# A Nanobody on a Burkholderiales Lipoprotein: Questions at the Interface

## The target and its binding site

What is the target? It is a lipoprotein from Burkholderiales that carries the Yx(FWY)xxD motif, and the sequence used here may be one domain of it.

Target sequence: MKQSTFAAAFALSFFAAVAAQAQPVMRDGVLADAAGRTLYTFDKDAPGKSNCTGGCLAAWPAYIAKADAAATGEFGLIADTRQWTMNGKPLYYYGGDAKPGDRSGDGQGGVWHAVTSRPVANARPTAKPGGPNPDY

What is the binder? It is a nanobody, a single antibody domain that reaches its target mainly through three loops, CDR1, CDR2 and CDR3. Residues in both chains are numbered sequentially along the sequences shown.

Starting nanobody: QVQLVESGGGLVQAGGSLRLSCAASGSIASINVMGWYRQAPGKQRELVAAISNLGKIVYADSVKGRFTISRDNAKNTVYLQMNSLKPGDTAVYYCNLEFFENKELYAYWGQGTQVTVSS

Predicted complex (target, then binder):
């Protein structure tokens, strides 16, 4: 009798590990990708909307999810670009970081920030008070 | 306080090449992006290519493989080599310089240079 049940259990373990690599992680006090590259937020963004477009991306590349990544907890995806968000805030790399662990983009221009505190899951206040505003 | 001086443009047959250049002078933050946007009549201005002072590059999909952007940081000068030009590349090309400083975006534009590609 062949040992077919052995292979099925092994495959499930691999899927769990791959899913864990798909989202940002805290590493050495900053939010980073699976390789340890620091991620940043941009103060001029709106919830779920990147305003670092065009040439801006040459200095601050968008952190784009792999095709098979799915939103999970505080981390979401912008629908058309698949850029990762944290609590609705789009995430970016900094082109001046040379290696994992670099965080030289923090404070740049007064509008770029490394994420140094663990995010709380976005509660989405869908019953917001009246008036148009960019709060989420 | 920032000045952008563009050169290069002109009329060329389809399949031909042109090289644009743009020199920036003035008070410029150390982290900045230079590049080229274009605008055809009746259309919105669109990104063509951009390069940071750190060497990172973005291209529009429509020009990848045909256009090459490069930069001389010592001269604050950006170049756009445009090969295999098509009539659809006809537009006014604008040099652009952008940087963030003191929580503000500073954006500067050249006067524009006409590129016309005849069929």
């Amino acid at each position: 009798m062949k040992q077919s049940t052995f292979a099925a259990a092994f495959a499930l373990s691999f899927f769990a590990a791959v899913a864990a690599q798909a989202q940002p992680v805290m590493r050495d006090g900053v939010l980073a990708d699976a390789a340890g590259r620091t991620l940043y937020t941009f103060d001029k963004d709106a919830p779920g909307k990147s305003n670092c477009t065009g040439g801006c991306l040459a200095a601050w590349p968008a952190y784009i999810a792999k095709a098979d990544a799915a939103a999970t907890g505080e981390f979401g995806l912008i629908a058309d670009t698949r850029q990762w968000t944290m609590n609705g805030k789009p995430l970016y790399y900094y082109g001046g970081d040379a290696k994992p662990g670099d965080r030289s983009g923090d404070g740049q221009g007064g509008v770029w920030h490394a994420v140094t505190s663990r995010p709380v899951a976005n509660a989405r206040p869908t019953a917001k008070p009246g008036g148009p505003n960019p709060d989420y | 306080q920032v000045q952008l001086v563009e050169s290069g443009g002109g009329l060329v047959q389809a399949g031909g090449s042109l090289r644009l250049s743009c020199a920036a002078s003035g008070s410029i933050a150390s982290i900045n992006v230079m590049g080229w946007y274009r605008q055809a009549p009746g259309k919105q201005r669109e990104l063509v290519a951009a390069i940071s002072n750190l060497g990172k590059i973005v291209y529009a999909d429509s020009v990848k493989g045909r256009f090459t952007i490069s930069r001389d940081n010592a001269k604050n000068t950006v170049y756009l080599q445009m090969n295999s030009l098509k009539p659809g590349d006809t537009a006014v090309y604008y040099c652009n310089l952008e940087f963030f400083e003191n929580k503000e975006l500073y954006a500067y534009w050249g006067q524009g240079t006409q590129v016309t590609v005849s069929s």

Where does the nanobody sit? The target's site centers on a short helical stretch from Gly55 to Ala59. Around it lie loop residues Lys44, Thr53, Gly54, Trp60, Pro61, Tyr94 to Gly96 and Gln108 to Val111, with Phe42 and Trp112 on strands. Much of this surface is glycine and alanine, so it offers exposed backbone and few large side chains to grip.

How does the starting design use it? In CDR2, Ala50 rests on Gly55, Ser52 on Ala59, and Val58 on Leu57 and Ala58. In CDR3, Phe100 sits among Phe42, Cys56, Val111 and Trp112. From the framework, the Tyr37 side chain hydrogen-bonds to the backbone of Gly55.

How are the effects known? All structures and outcomes here are computed, with each predicted complex judged at its binding interface; nothing is measured. Each round changes the template, meaning the best design so far.

## CDR3, CDR2 and CDR1 around the helix

What does Asn102Leu + Lys103Asn do in CDR3? The predicted effect is negative, so the starting design remains the template. Residue 102 only grazes the target's Gly109 before and after. Lys103 uses its backbone to hydrogen-bond with Lys44 and Gly109, and Asn103 keeps both bonds, but contact with Val111 is lost while Gly110 is kept. The shorter Asn side chain probably covers less of the target, though the pair leaves each mutation's share unknown.

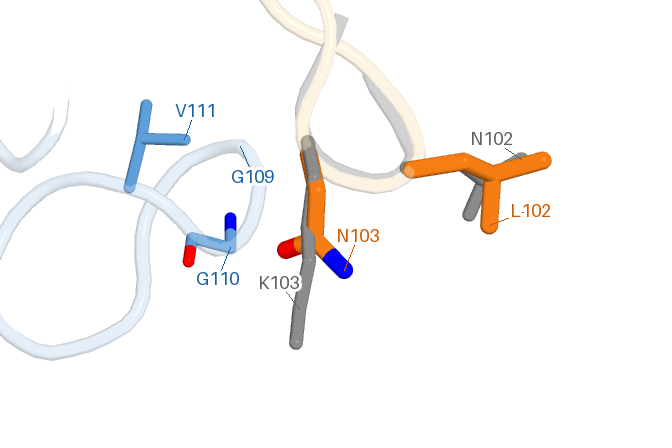
Close-up of Lys103Asn and Asn102Leu near target residues Gly109, Gly110 and Val111, with the old side chain in gray, the new one in orange and the target in blue. Here and below, any dashes link polar atoms that lie close in one sampled model; the description keeps to bonds found in a majority of the models.

In CDR2, how does Ser52Tyr fare? It is predicted to be strongly deleterious, and the template is unchanged. Ser52 rests against the target's Ala59; with Tyr52 the model no longer settles on a reliable binding arrangement. A likely reason is size, since Tyr is far bulkier than Ser.

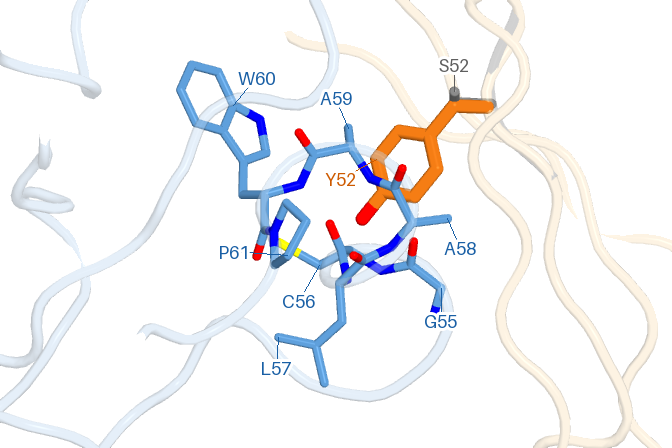
Close-up of Ser52Tyr, the variant laid onto the earlier design's pose, with target residues Gly55 to Pro61.

Does Ile31Tyr in CDR1 improve on the template? No, it is expected to hurt, and Ile31 stays. This is a surprise from the contacts alone: Ile31 makes only marginal contact with the target's Tyr94 and Gln108, whereas Tyr31 lies firmly against both. The added contact does not explain the loss, a reminder that more touching is not always predicted to mean better binding.

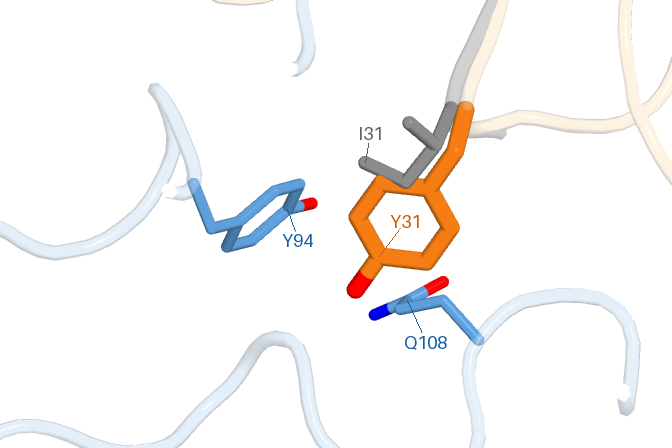
Close-up of Ile31Tyr beside target residues Tyr94 and Gln108.

What if position 52 in CDR2 becomes greasy instead, through Ser52Leu? The predicted effect is again strongly negative, and Ser52 is retained. The contact with Ala59 gives way to an interface the model cannot place with confidence. Leu lacks the ring and hydroxyl of Tyr but is still much larger than Ser, so bulk remains the simplest inference.

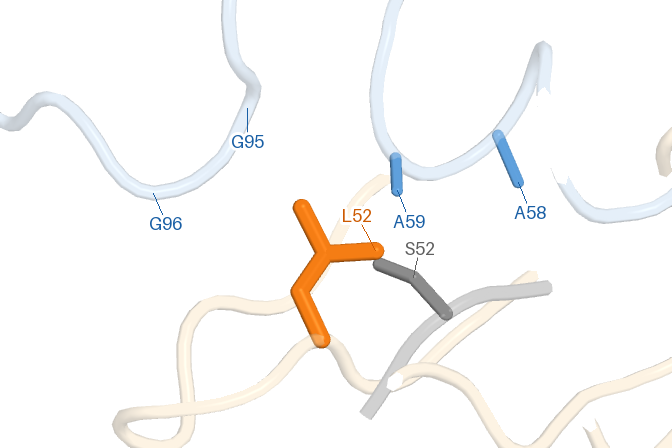
Close-up of Ser52Leu with target residues Ala58, Ala59, Gly95 and Gly96.

Is a smaller greasy residue, as in Ser52Val, tolerated there? It is not: this mutation too is predicted to be highly deleterious, leaving the template as it was. Ser52's contact with Ala59 is replaced by an uncertain arrangement. Val is only modestly larger than Ser, which suggests that there is little spare room at this spot.

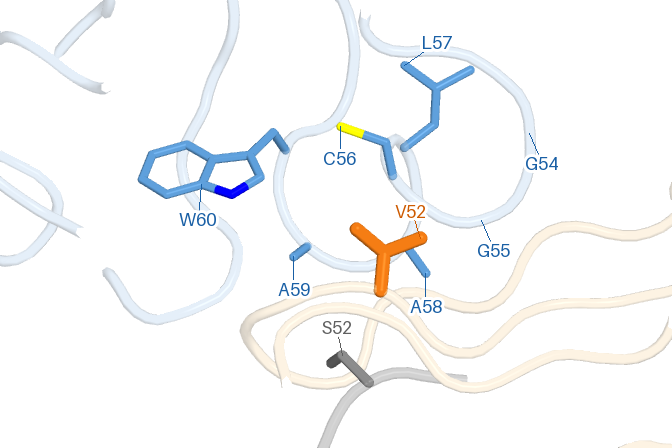
Close-up of Ser52Val, the variant laid onto the earlier design's pose, with target residues Gly54 to Trp60.

## The Gly109 edge and the floor of CDR2

What does Glu101Ala change in CDR3? It is predicted to be beneficial, and Ala101 joins the template. Contacts barely account for this, because Glu101 and Ala101 both touch the target's Gly109 only lightly. One possible reason is that the mutation removes a negative charge that has no evident partner on the target.

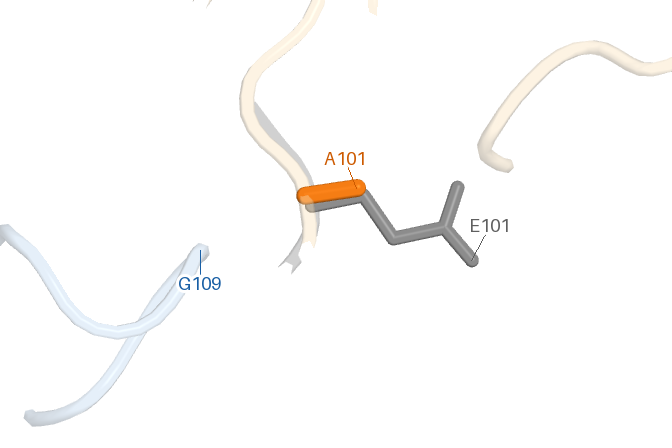
Close-up of Glu101Ala beside target residue Gly109.

How does Ala50Arg behave at the base of CDR2? It is expected to hurt badly, so Ala50 stays in the template. Ala50 sits directly on the target's Gly55, a small residue against a small residue. With Arg50, no dependable pose emerges, probably because a long, charged side chain has little room there.

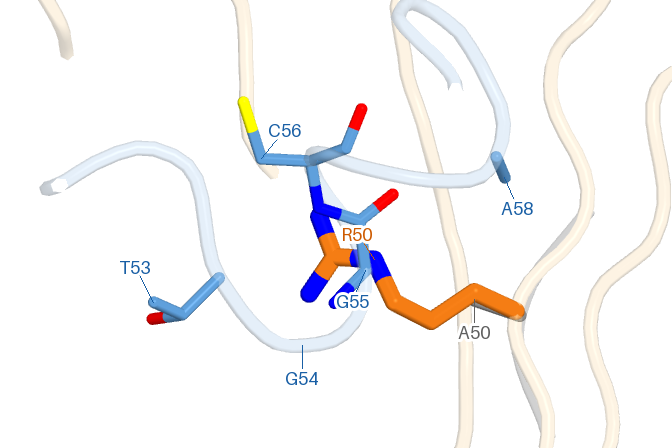
Close-up of Ala50Arg, the variant laid onto the earlier design's pose, with target residues Thr53 to Cys56 and Ala58.

Can Val58Thr, a mutation of nearly equal size in CDR2, take over from Val? The predicted effect is strongly negative, and Val58 is kept. Val58 lies against Leu57 and Ala58 of the target's helix; with Thr58 the binding arrangement becomes unreliable. As the two side chains are so similar in shape, the hydroxyl group's polarity next to a greasy surface is the likely problem.

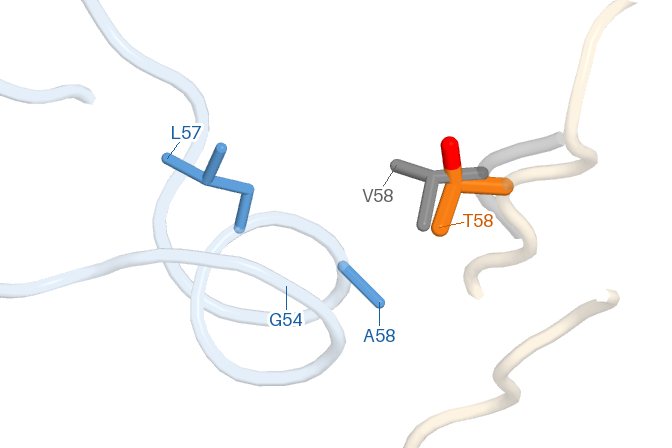
Close-up of Val58Thr with target residues Gly54, Leu57 and Ala58.

What follows from Lys56Arg, which keeps the positive charge in CDR2? This mutation is expected to help, and Arg56 enters the template alongside Ala101. Lys56 rests on the target's Gly95. Arg56 turns to the helix instead, where its side chain hydrogen-bonds to the backbone of Leu57 and Ala58 and lies against Ala58 and Pro61. Elsewhere, Ile31 now settles on Tyr94 and Gln108, and Leu54 on Gly96. The new hydrogen bonds are a plausible source of the gain, since Arg can form several at once.

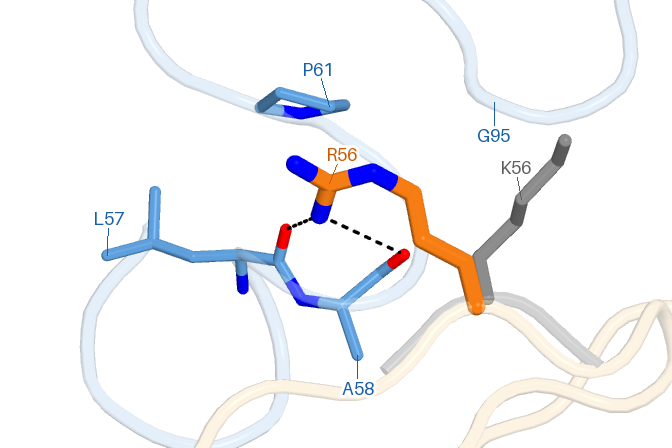
Close-up of Lys56Arg with target residues Leu57, Ala58, Pro61 and Gly95.

With Ala101 and Arg56 in place, does Ser52Leu look any different? It does not; the mutation is still predicted to be strongly deleterious, and the template stands. Ser52 again loses its place on Ala59, and no trustworthy pose replaces it. The updated surroundings apparently create no space for the larger side chain.

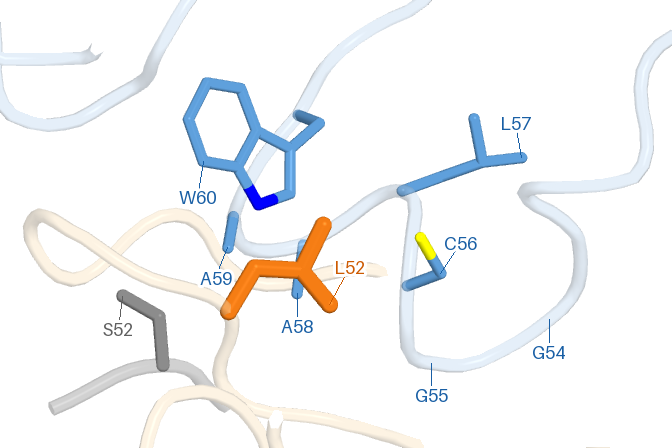
Close-up of Ser52Leu on the updated template, the variant laid onto the earlier design's pose, with target residues Gly54 to Trp60.

## CDR3 and its CDR2 neighbors

What does Glu104Pro do to CDR3? It is expected to be very harmful, so Glu104 remains. Glu104 makes only faint contact with the target's Lys44 and Gly109, and Pro104 makes none that lasts. The larger change is that the whole pose shifts. Val33 gains Ala59 and Phe100 gains Trp60, while Ile31 loses Gln108, Ser52 loses Ala59 and Leu54 loses Gly96. Proline's rigid ring may force the loop into a different shape.

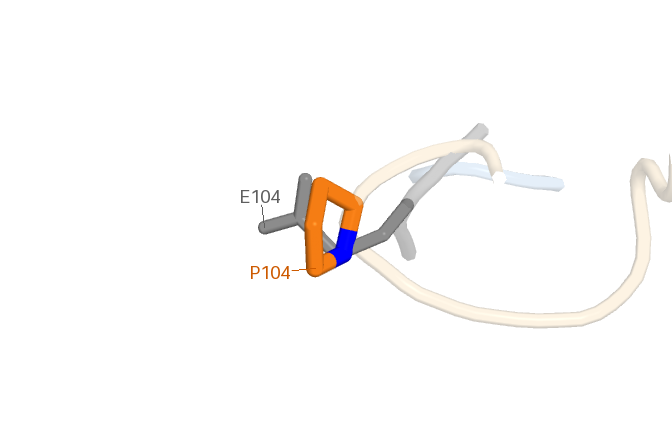
Close-up of Glu104Pro, the old binder laid onto the new pose, with no target residue close enough to be drawn.

At the base of CDR2, is Ala50His easier to accommodate than Arg? The prediction is again strongly negative, and Ala50 is kept. Ala50's snug contact with Gly55 is replaced by an arrangement the model does not trust. His is shorter than Arg but still much larger than Ala, so limited space fits both results.

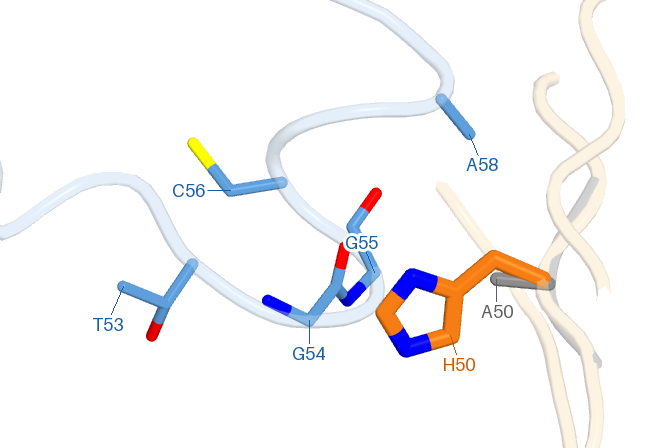
Close-up of Ala50His, the variant laid onto the earlier design's pose, with target residues Thr53 to Cys56 and Ala58.

How does the pair Ser52Glu + Leu105Pro, one mutation in CDR2 and one in CDR3, perform? Together they are predicted to be severely deleterious, and neither is carried forward. Ser52 rests on the target's Ala59, while Leu105 has no lasting target contact; in the double variant neither position is placed reliably. Glu52 fits the pattern of larger residues failing at this position, but the share due to Pro105 cannot be separated.

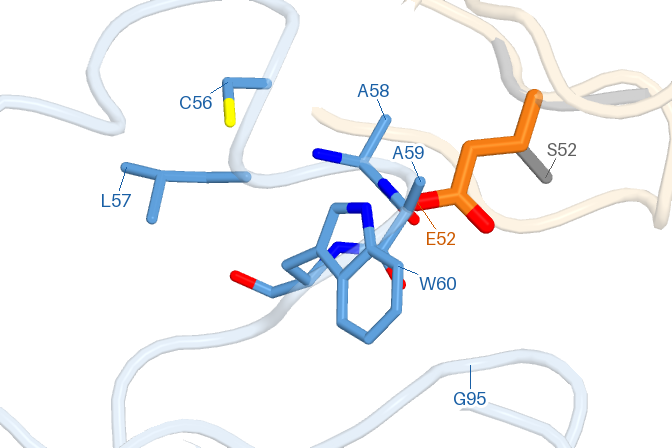
Close-up of Ser52Glu, the variant laid onto the earlier design's pose, with target residues Cys56 to Trp60 and Gly95.

What does one added hydroxyl do in Phe100Tyr, in CDR3? The predicted effect is negative, though not drastic, and Phe100 stays. Phe100 nestles among the target's Phe42, Cys56, Val111 and Trp112. Tyr100 keeps Phe42 and Val111 but trades Cys56 and Trp112 for Lys44 and Gly109, and Ile31 loses its contact with Gln108. The more polar Tyr probably suits this largely greasy pocket less well.

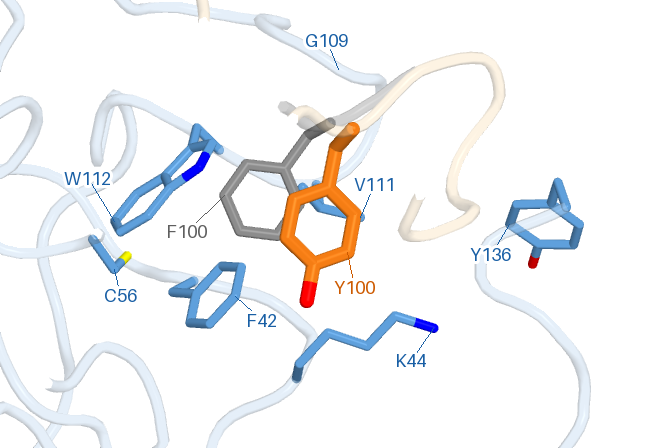
Close-up of Phe100Tyr with target residues Phe42, Lys44, Cys56, Gly109, Val111, Trp112 and Tyr136.

What about Leu54Met + Glu104Pro, spanning CDR2 and CDR3? The pair is expected to hurt severely, and the template does not change. Leu54's contact with Gly96 and Glu104's faint touches on Lys44 and Gly109 both give way to an uncertain pose. Glu104Pro alone is already strongly negative on this same template, so the effect of Leu54Met remains hidden.

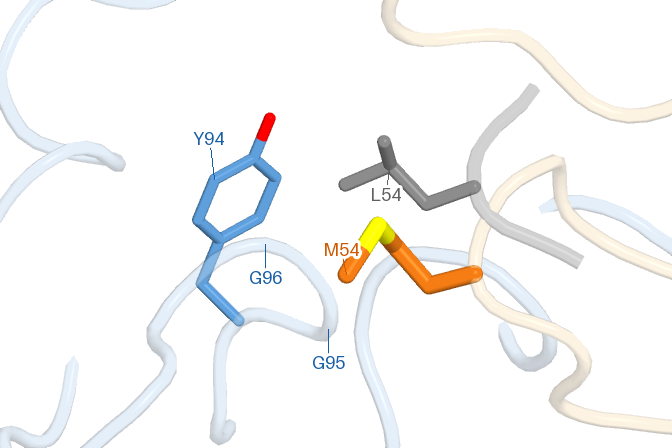
Close-up of Leu54Met with target residues Tyr94, Gly95 and Gly96.

## The outer CDR2 and the end of CDR3

Can an aromatic residue replace Arg56 when the pair is Leu54Thr + Arg56Tyr, both in CDR2? The combination is predicted to be highly deleterious, so Leu54 and Arg56 both remain. Thr54 still reaches the target's Gly96, and Tyr56 still lies on Ala58 and Pro61, while Val33 even gains Ala59. What disappears is the side-chain hydrogen bonding from Arg56 to the backbone of Leu57 and Ala58. That loss is a likely contributor, but the two mutations are not tested apart.

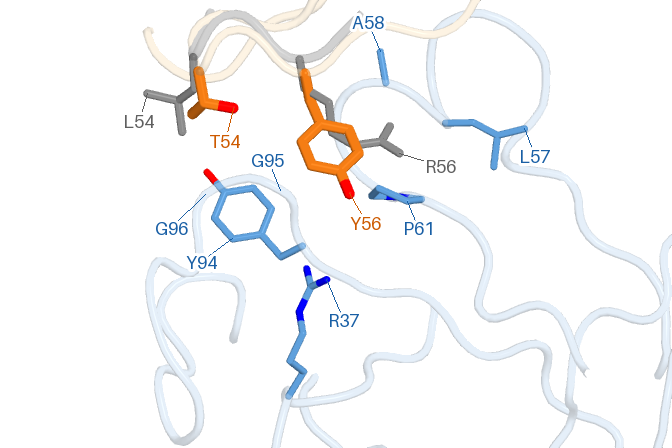
Close-up of Arg56Tyr and Leu54Thr with target residues Arg37, Leu57, Ala58, Pro61 and Tyr94 to Gly96.

Does CDR3 need the charge that Glu104Ala removes? Seemingly not: the mutation is predicted to be neutral, and the template keeps Glu104. Ala104 has the same slight contacts with Lys44 and Gly109 as Glu104 does. The acidic side chain therefore appears to contribute little, even with a lysine nearby.

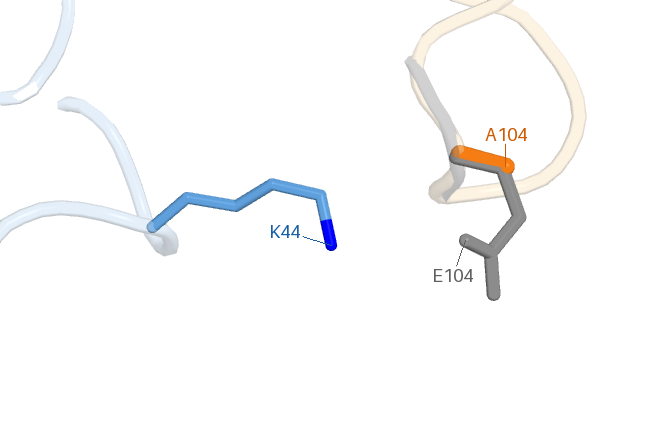
Close-up of Glu104Ala beside target residue Lys44.

What does Val58Ile + Leu105Met bring to CDR2 and CDR3? The predicted effect is positive, and both mutations enter the template. Val58 rests on the target's Ala58 in this template, and Ile58 covers Leu57 as well. Leu105 has no steady contact, whereas Met105 just reaches Phe42; Leu54 gives up Gly96. The larger greasy surface of Ile58 may help, but the pair does not show which mutation matters more.

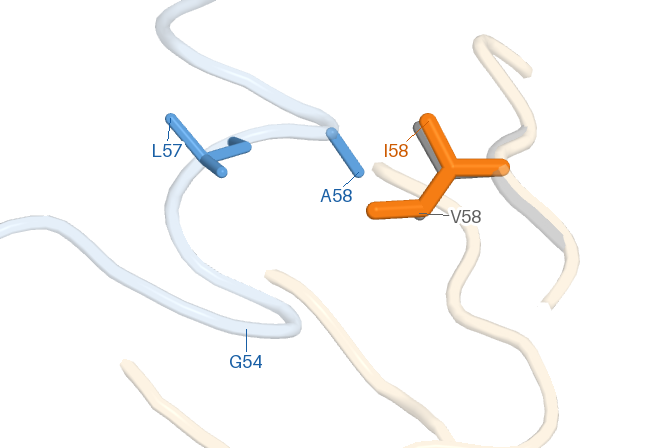
Close-up of Val58Ile, the old binder laid onto the new pose, with target residues Gly54, Leu57 and Ala58.

## The final design

Which design finishes best? It is the last template, which carries Glu101Ala, Lys56Arg, Val58Ile and Leu105Met, and it is predicted to be far better than the starting design, with a confidently modelled interface.

Final nanobody: QVQLVESGGGLVQAGGSLRLSCAASGSIASINVMGWYRQAPGKQRELVAAISNLGRIIYADSVKGRFTISRDNAKNTVYLQMNSLKPGDTAVYYCNLEFFANKEMYAYWGQGTQVTVSS

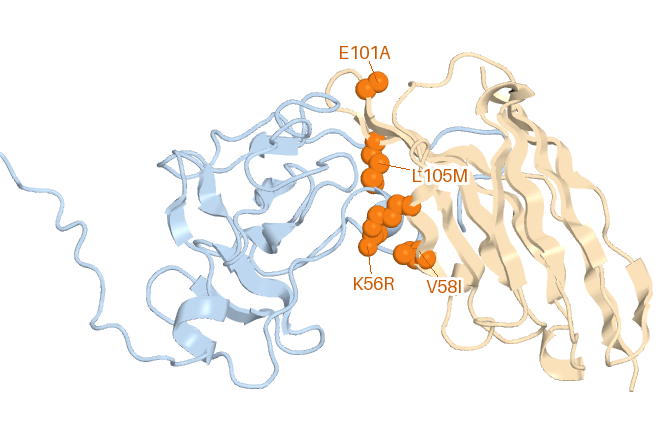
The whole final complex, with the target in pale blue, the binder in pale orange and the side chains that differ from the start as orange spheres.

## What this target wants from a binder

Which positions carry the interface? The predictions favor a tight CDR2 against the target's Gly55 to Ala59 helix, with CDR3 filling the greasy pocket beside it. Position 50 favors small Ala, as both Arg and His are strongly negative. Position 52 favors small Ser: Tyr, Leu and Val all fail alone, and Glu fails within a pair.

What suits the rest of CDR2? Position 58 favors a greasy, branched side chain. Val works, the more polar Thr does not, and Ile appears in a beneficial pair. Position 56 favors Arg, which is predicted to improve on Lys and can hydrogen-bond to exposed helix backbone; Tyr fails there, but only alongside Leu54Thr.

What does CDR3 need? Position 100 favors Phe over Tyr, and position 101 favors Ala over Glu. Position 104 accepts Glu or Ala, but Pro is best avoided. Lys103 is worth keeping, with some doubt, because its only replacement is tested together with Asn102Leu.

What else should a designer avoid? Extra bulk in CDR1 is one risk, since Tyr31 gains contacts yet is predicted to be worse than Ile31. Positions 54 and 105 remain open, because neither is ever tested alone.